Biochemist: The target is adenosylcobinamide kinase from a Deltaproteobacteria bacterium, possibly one domain of it, and the binder is an antibody Fv. Residues are numbered sequentially along each chain.

Target: MAEKEVIFFTGGARSGKSAAAQLEAEGLEGQLVYLATAEVRDDEMADRVKKHQLVRGARWSTLEEPLDLAGALRSIGEDKGGVLVDCLTLWTSNLLERHHGDVDSILAMVDEFISELQKRRLNVVVVTNETGSGIVPIEPLARSFRDLAGTINQRVAAVADRAYLVVSGLPLRLGKS

Starting heavy and light chains: VH: EVQLQESGAELMKPGASVKISCKATGYDLTLGTTEWIKQRPGHSLEWIGEIFLLLNKIYYNEKVKGKVTFTADASSNTAYMQLSSLTSEDSAVYYCARWDGGEKYWGQGTTLTVSS VL: DIELTQSPATLSVTPGDSVSLSCRASQSVSSFLHWYQQKSHESPRLLIKYASTLMSGIPSRFSGSGSGTDFTLSINSVETEDFGVYFCQQGYGYPYTFGGGTKLDIK

Structural biologist: Everything we say about structures and effects is computed by a structure prediction model, not measured, and real binding may differ.

Biochemist: Take the first variant: T33S in heavy CDR-H1, G102Y in heavy CDR-H3 and Y50L in light CDR-L2. How does it fare?

Structural biologist: It is predicted to be strongly damaging, so the starting design remains the parent sequence. In the parent, heavy Thr33 hydrogen-bonds to the target's His100, while light Tyr50 packs on His99 and its side chain hydrogen-bonds to the backbone of Arg98. Heavy Gly102 lies near the target's Asp102 with very little contact. The model finds no trustworthy pose for the variant, so its new contacts can't be read. Leucine at light 50 can't make a side-chain hydrogen bond, which may contribute, but the three edits can't be separated.

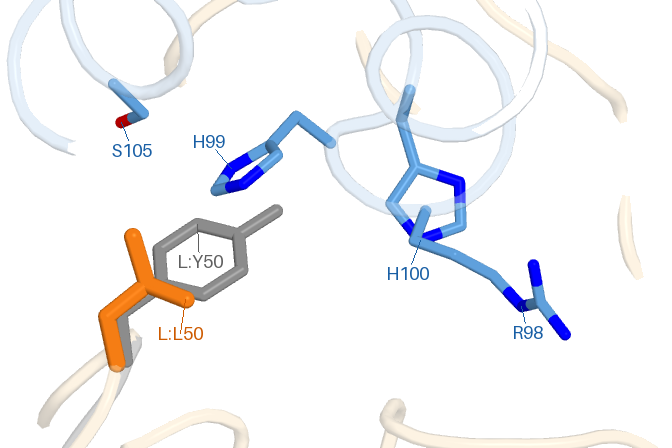
Close-up of light Y50L, with the old side chain in gray, the new one in orange and the target's Arg98, His99, His100 and Ser105 in blue. Here and below, any dashes link polar atoms that lie close in one sampled model; a bond that most other predictions lack is treated as absent in the text.

Biochemist: Next, from the same parent sequence: L54P in heavy CDR-H2, S30N in light CDR-L1 and K49R in the light framework.

Structural biologist: A large loss is predicted here too, and none of the edits is kept. The parent's heavy Leu54 packs on the target's Leu141, light Ser30 hydrogen-bonds to Asp68, and light Lys49 forms a salt bridge with Asp102. Again the variant has no reliable pose. Asparagine is still polar and arginine still positive, so the parent's contacts don't reveal which edit does the harm.

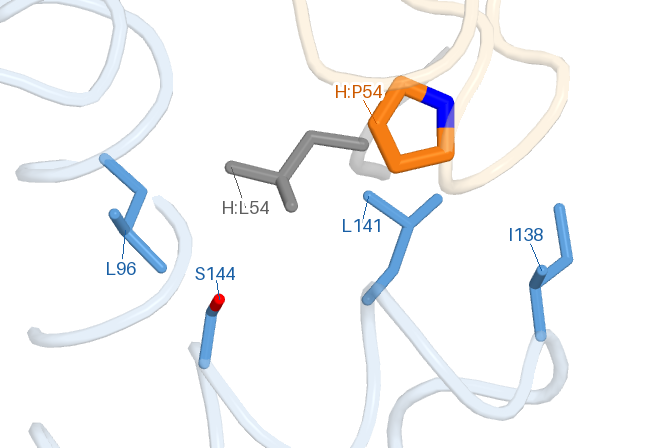
Close-up of heavy L54P, with the target's Leu96, Ile138, Leu141 and Ser144.

Biochemist: What about L54P together with K57N, both in heavy CDR-H2?

Structural biologist: This pair is predicted to be advantageous, and both edits enter the parent sequence. Heavy Lys57 had a salt bridge with the target's Glu97 but also sat close to Arg41, another positive charge. Asn57 hydrogen-bonds to both, and Pro54 still packs on Leu141. Elsewhere, heavy Thr33 loses its hydrogen bond to His100, and light Tyr50 loses the one to the backbone of Arg98. Light Tyr96 and the backbone of light Gly91 now hydrogen-bond to Arg98 instead. Relief from the charge clash at Arg41 probably helps, though the pair doesn't show how much each edit adds.

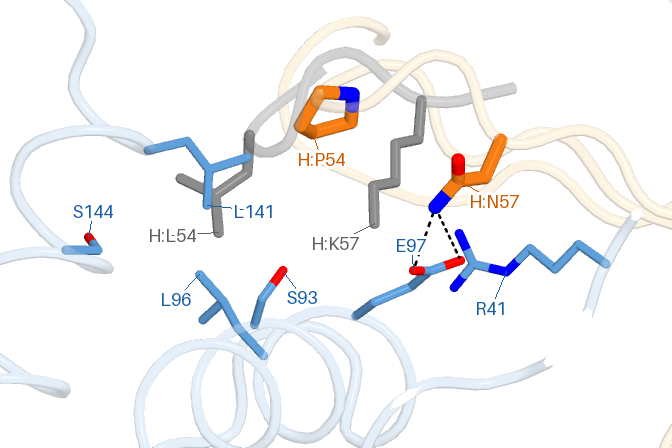
Close-up of heavy K57N and L54P, with the target's Arg41, Ser93, Leu96, Glu97, Leu141 and Ser144.

Biochemist: Now a single edit in light CDR-L2: Y50E.

Structural biologist: Y50E is predicted to be damaging, so tyrosine stays. In the current parent sequence, light Tyr50 packs on the target's His99 and Ser105. Glu50 hydrogen-bonds to His99 and still packs on it, but contact with Ser105 is gone, as is heavy Asn57's hydrogen bond to Arg41. The likely problem is that glutamate has no aromatic ring to cover this patch, and one new hydrogen bond doesn't make up for it.

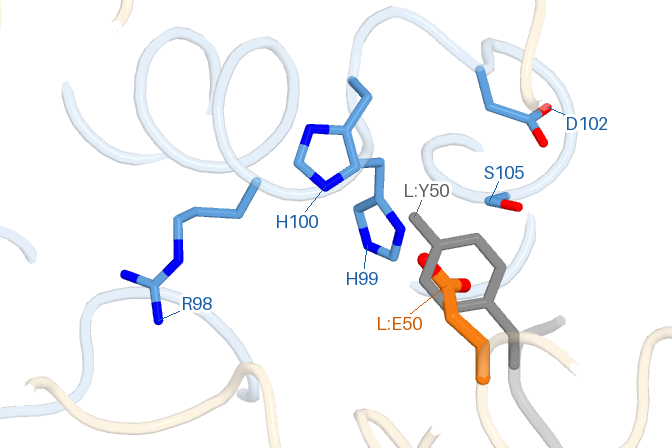
Close-up of light Y50E, with the target's Arg98, His99, His100, Asp102 and Ser105.

Biochemist: Then P54M in heavy CDR-H2, S30R in light CDR-L1 and Y94D in light CDR-L3.

Structural biologist: The model expects this combination to be severely damaging, and the parent sequence is unchanged. There, heavy Pro54 packs on the target's Leu141, light Ser30 hydrogen-bonds to Asp68, and light Tyr94 packs on Arg98. With no dependable pose for the variant, their replacements can't be assessed. Y94D removes an aromatic ring from Arg98, a plausible cost, but the blame can't be assigned among the three.

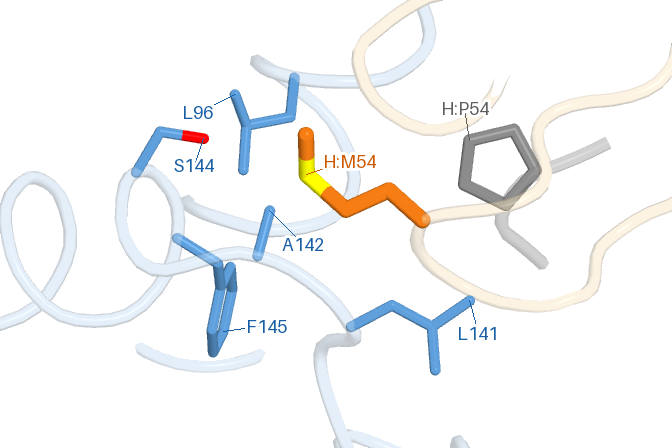
Close-up of heavy P54M, with the target's Leu96, Leu141, Ala142, Ser144 and Phe145.

Biochemist: Back to light CDR-L2, with Y50R alone.

Structural biologist: Predicted to be strongly damaging, this edit is dropped. Light Tyr50's packing on the target's His99 and Ser105 has no readable replacement, because the model doesn't settle on a pose. Arginine, like glutamate, lacks the aromatic ring, and it also brings a positive charge to a patch that includes the target's Arg98. Since this is a single edit, the predicted loss does belong to position 50.

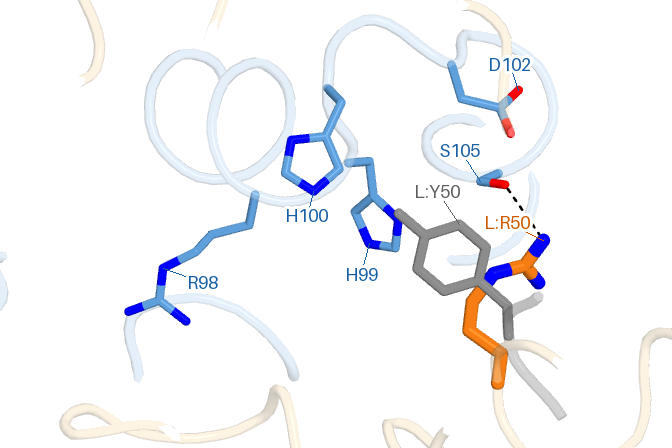
Close-up of light Y50R, with the target's Arg98, His99, His100, Asp102 and Ser105.

Biochemist: And P54V, alone, in heavy CDR-H2?

Structural biologist: It is predicted to be damaging, and proline is retained. Yet Val54 packs on the target's Leu141 just as Pro54 does. Heavy Tyr59 even gains a hydrogen bond to Glu97 and packs on it, and light Tyr50 recovers its hydrogen bond to the backbone of Arg98. Against that, heavy Asn57 loses its hydrogen bond to Arg41, and the backbone of light Gly91 loses the one to Arg98. With gains and losses this mixed, the contacts don't explain the result.

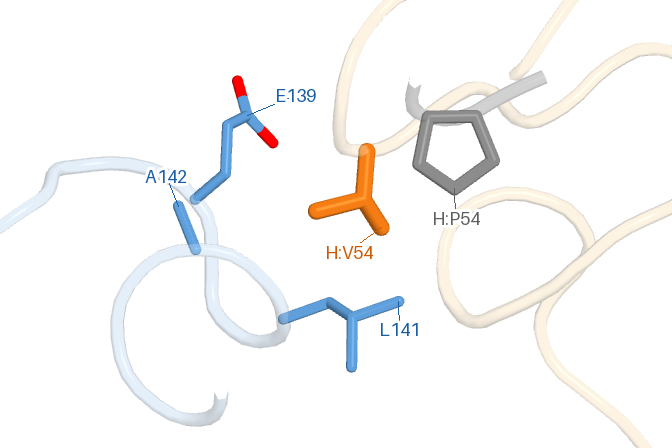
Close-up of heavy P54V, with the target's Glu139, Leu141 and Ala142.

Biochemist: The next variant has two edits in light CDR-L1: S30D and F32I.

Structural biologist: Together they are predicted to be highly damaging, so neither is adopted. In the parent sequence, light Ser30 hydrogen-bonds to the target's Asp68, and light Phe32 packs on Leu67, His99 and Met109. The variant gives no pose worth interpreting. S30D would set a negative charge against Asp68, a likely source of repulsion, but the loss of Phe32's ring could matter as much.

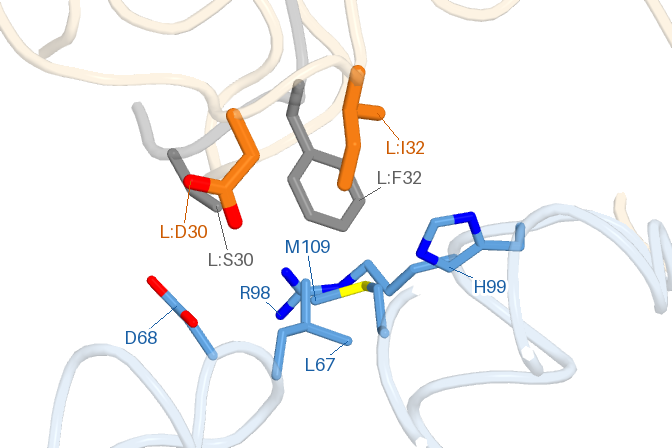
Close-up of light F32I and S30D, with the target's Leu67, Asp68, Arg98, His99 and Met109.

Biochemist: Consider T33I by itself in heavy CDR-H1.

Structural biologist: T33I is predicted to be damaging, and threonine stays. Heavy Thr33 has only slight contact with the target's Glu97 and His100 in this parent sequence, whereas Ile33 packs on both. More contact does not bring a better prediction here, perhaps because a greasy side chain is a poor match for a charged glutamate and a polar histidine.

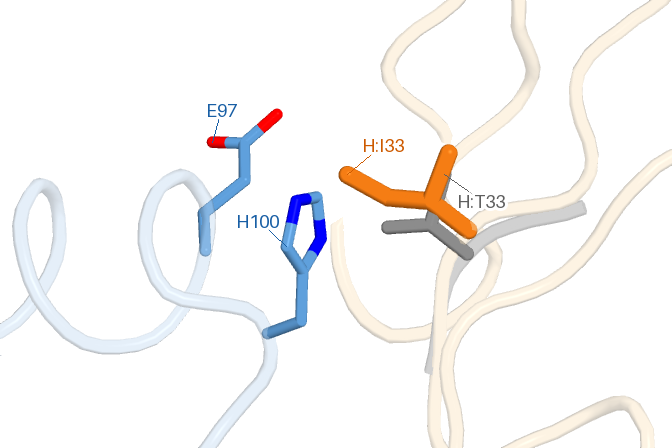
Close-up of heavy T33I, with the target's Glu97 and His100.

Biochemist: Now three heavy edits: F52V and Y59D in CDR-H2, and G102S in CDR-H3.

Structural biologist: This variant is predicted to be badly damaging, and the parent sequence stands. Heavy Phe52 packs on the target's Glu97, heavy Tyr59 packs on Arg41 and hydrogen-bonds to it, and heavy Gly102 makes only marginal contact with Asp102. No credible pose emerges after the edits. Losing two aromatic side chains at once is a reasonable suspect, though the trio can't be untangled.

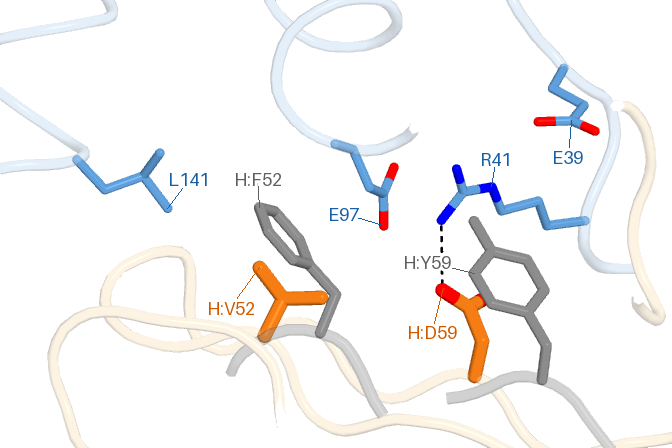
Close-up of heavy Y59D and F52V, with the target's Glu39, Arg41, Glu97 and Leu141.

Biochemist: Next come D28T and T34S in heavy CDR-H1, with G91T in light CDR-L3.

Structural biologist: The set is predicted to be advantageous, and all three edits join the parent sequence. Heavy 28 and 34 have no lasting contact with the target before or after. At light 91, the backbone hydrogen bond to the target's Arg98 survives the change to threonine. Other residues shift: heavy Leu31 and Leu55 now pack on Leu141, and heavy Thr33 hydrogen-bonds to His100. In exchange, heavy Asn57 loses its hydrogen bond to Arg41, and heavy Trp99 loses one to His100. Heavy Glu50 also no longer sits near the like-charged Glu97. Any benefit seems indirect, and the contacts don't say which edit brings it.

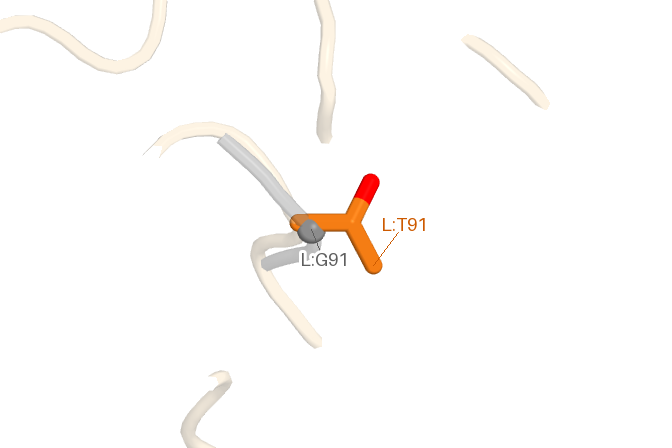
Close-up of light G91T, with no target residue close enough to be drawn.

Biochemist: What does Y92R do in light CDR-L3?

Structural biologist: It is predicted to be damaging, so light Tyr92 remains. That tyrosine hydrogen-bonds to the target's Glu65 and packs on it, while its backbone hydrogen-bonds to Arg98. Arg92 forms a salt bridge with Glu65 and keeps the backbone bond, but heavy Tyr59 stops packing on Arg41. The new salt bridge apparently doesn't repay the loss of the aromatic ring.

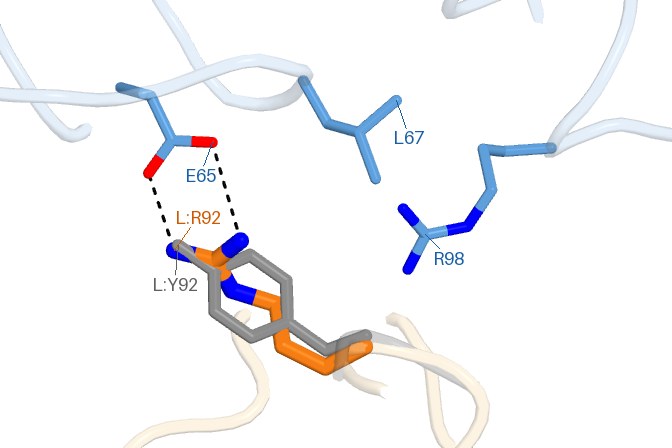
Close-up of light Y92R, with the target's Glu65, Leu67 and Arg98.

Biochemist: And L29F in heavy CDR-H1?

Structural biologist: L29F is predicted to be advantageous and is carried forward. Neither Leu29 nor Phe29 has a lasting contact with the target, and no other contact changes. The larger aromatic side chain may support the loop from within the antibody, but the interface itself offers no explanation.

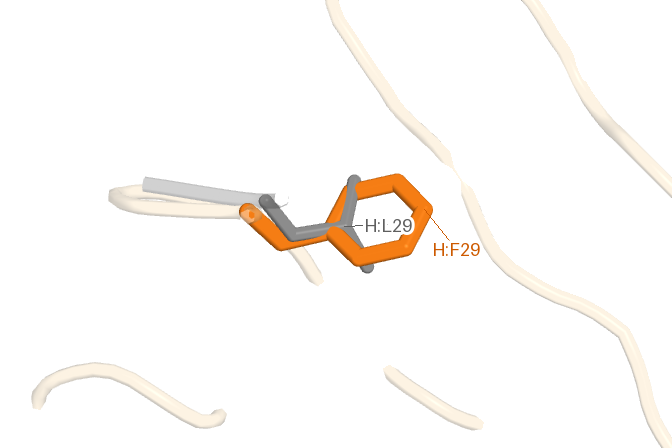
Close-up of heavy L29F, with no target residue close enough to be drawn.

Biochemist: Now L31K in heavy CDR-H1 with N57K in heavy CDR-H2.

Structural biologist: The pair is predicted to be damaging, and both edits are rejected. Heavy Leu31 packs on the target's Gly101 and Leu141, but Lys31 holds no steady contact. Lys57 replaces Asn57's hydrogen bond to Glu97 with a salt bridge, and again puts a positive charge near Arg41. Heavy Thr30 also stops packing on Pro140. Swapping a greasy contact for a charge at 31 and renewing the clash at 57 both look unfavorable, but their shares are unknown.

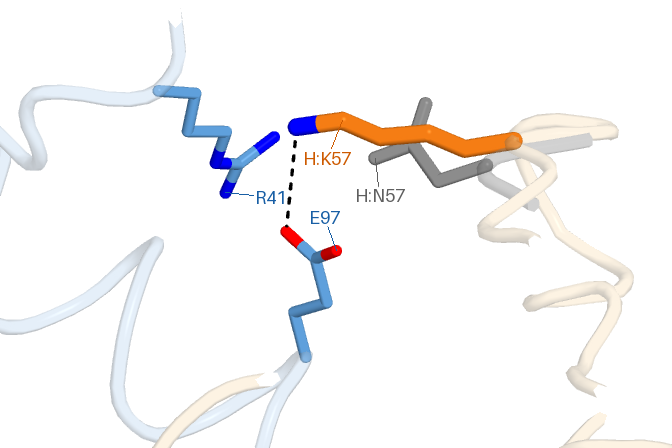
Close-up of heavy N57K, with the target's Arg41 and Glu97.

Biochemist: Which sequence is the overall best, then?

Structural biologist: It is the parent sequence that already includes L29F. It carries heavy D28T, L29F, T34S, L54P and K57N, plus light G91T, and is predicted to be far better than the starting design.

Final heavy and light chains: VH: EVQLQESGAELMKPGASVKISCKATGYTFTLGTSEWIKQRPGHSLEWIGEIFLPLNNIYYNEKVKGKVTFTADASSNTAYMQLSSLTSEDSAVYYCARWDGGEKYWGQGTTLTVSS VL: DIELTQSPATLSVTPGDSVSLSCRASQSVSSFLHWYQQKSHESPRLLIKYASTLMSGIPSRFSGSGSGTDFTLSINSVETEDFGVYFCQQTYGYPYTFGGGTKLDIK

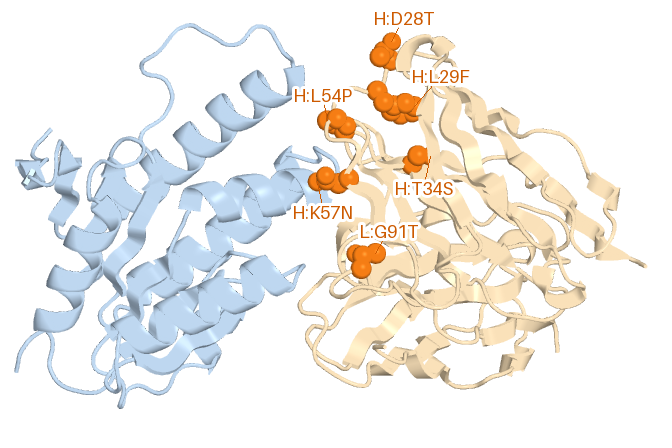
The whole final complex, with the target in pale blue, the binder in pale orange and the side chains that differ from the start as orange spheres.

Biochemist: What does this target want from a binder?

Structural biologist: On the light chain, the predictions favor aromatic side chains around the target's Arg98 and His99. Tyr50 has the clearest support, since glutamate and arginine each do worse there alone. Tyr92 is preferred to arginine even though arginine gains a salt bridge. Phe32 and Tyr94 fit the same pattern, but their replacements were only seen alongside other edits. The same doubt covers Ser30, a small polar residue facing Asp68, and Lys49, whose positive charge pairs with Asp102.

On the heavy chain, the predictions favor threonine over isoleucine at 33, beside Glu97 and His100, and proline over valine at 54, against Leu141. Asparagine at 57 looks better suited than lysine between Glu97 and Arg41, and a greasy Leu31 suits Leu141, though both readings come from paired edits. Phe52 and Tyr59 supply aromatic contacts to Glu97 and Arg41, and were only replaced together.

What to avoid, by these predictions, is extra positive charge near Arg41 or Arg98, and giving up an aromatic ring for a single polar or charged contact. L29F adds a last lesson: a position that never touches the target can still improve the prediction.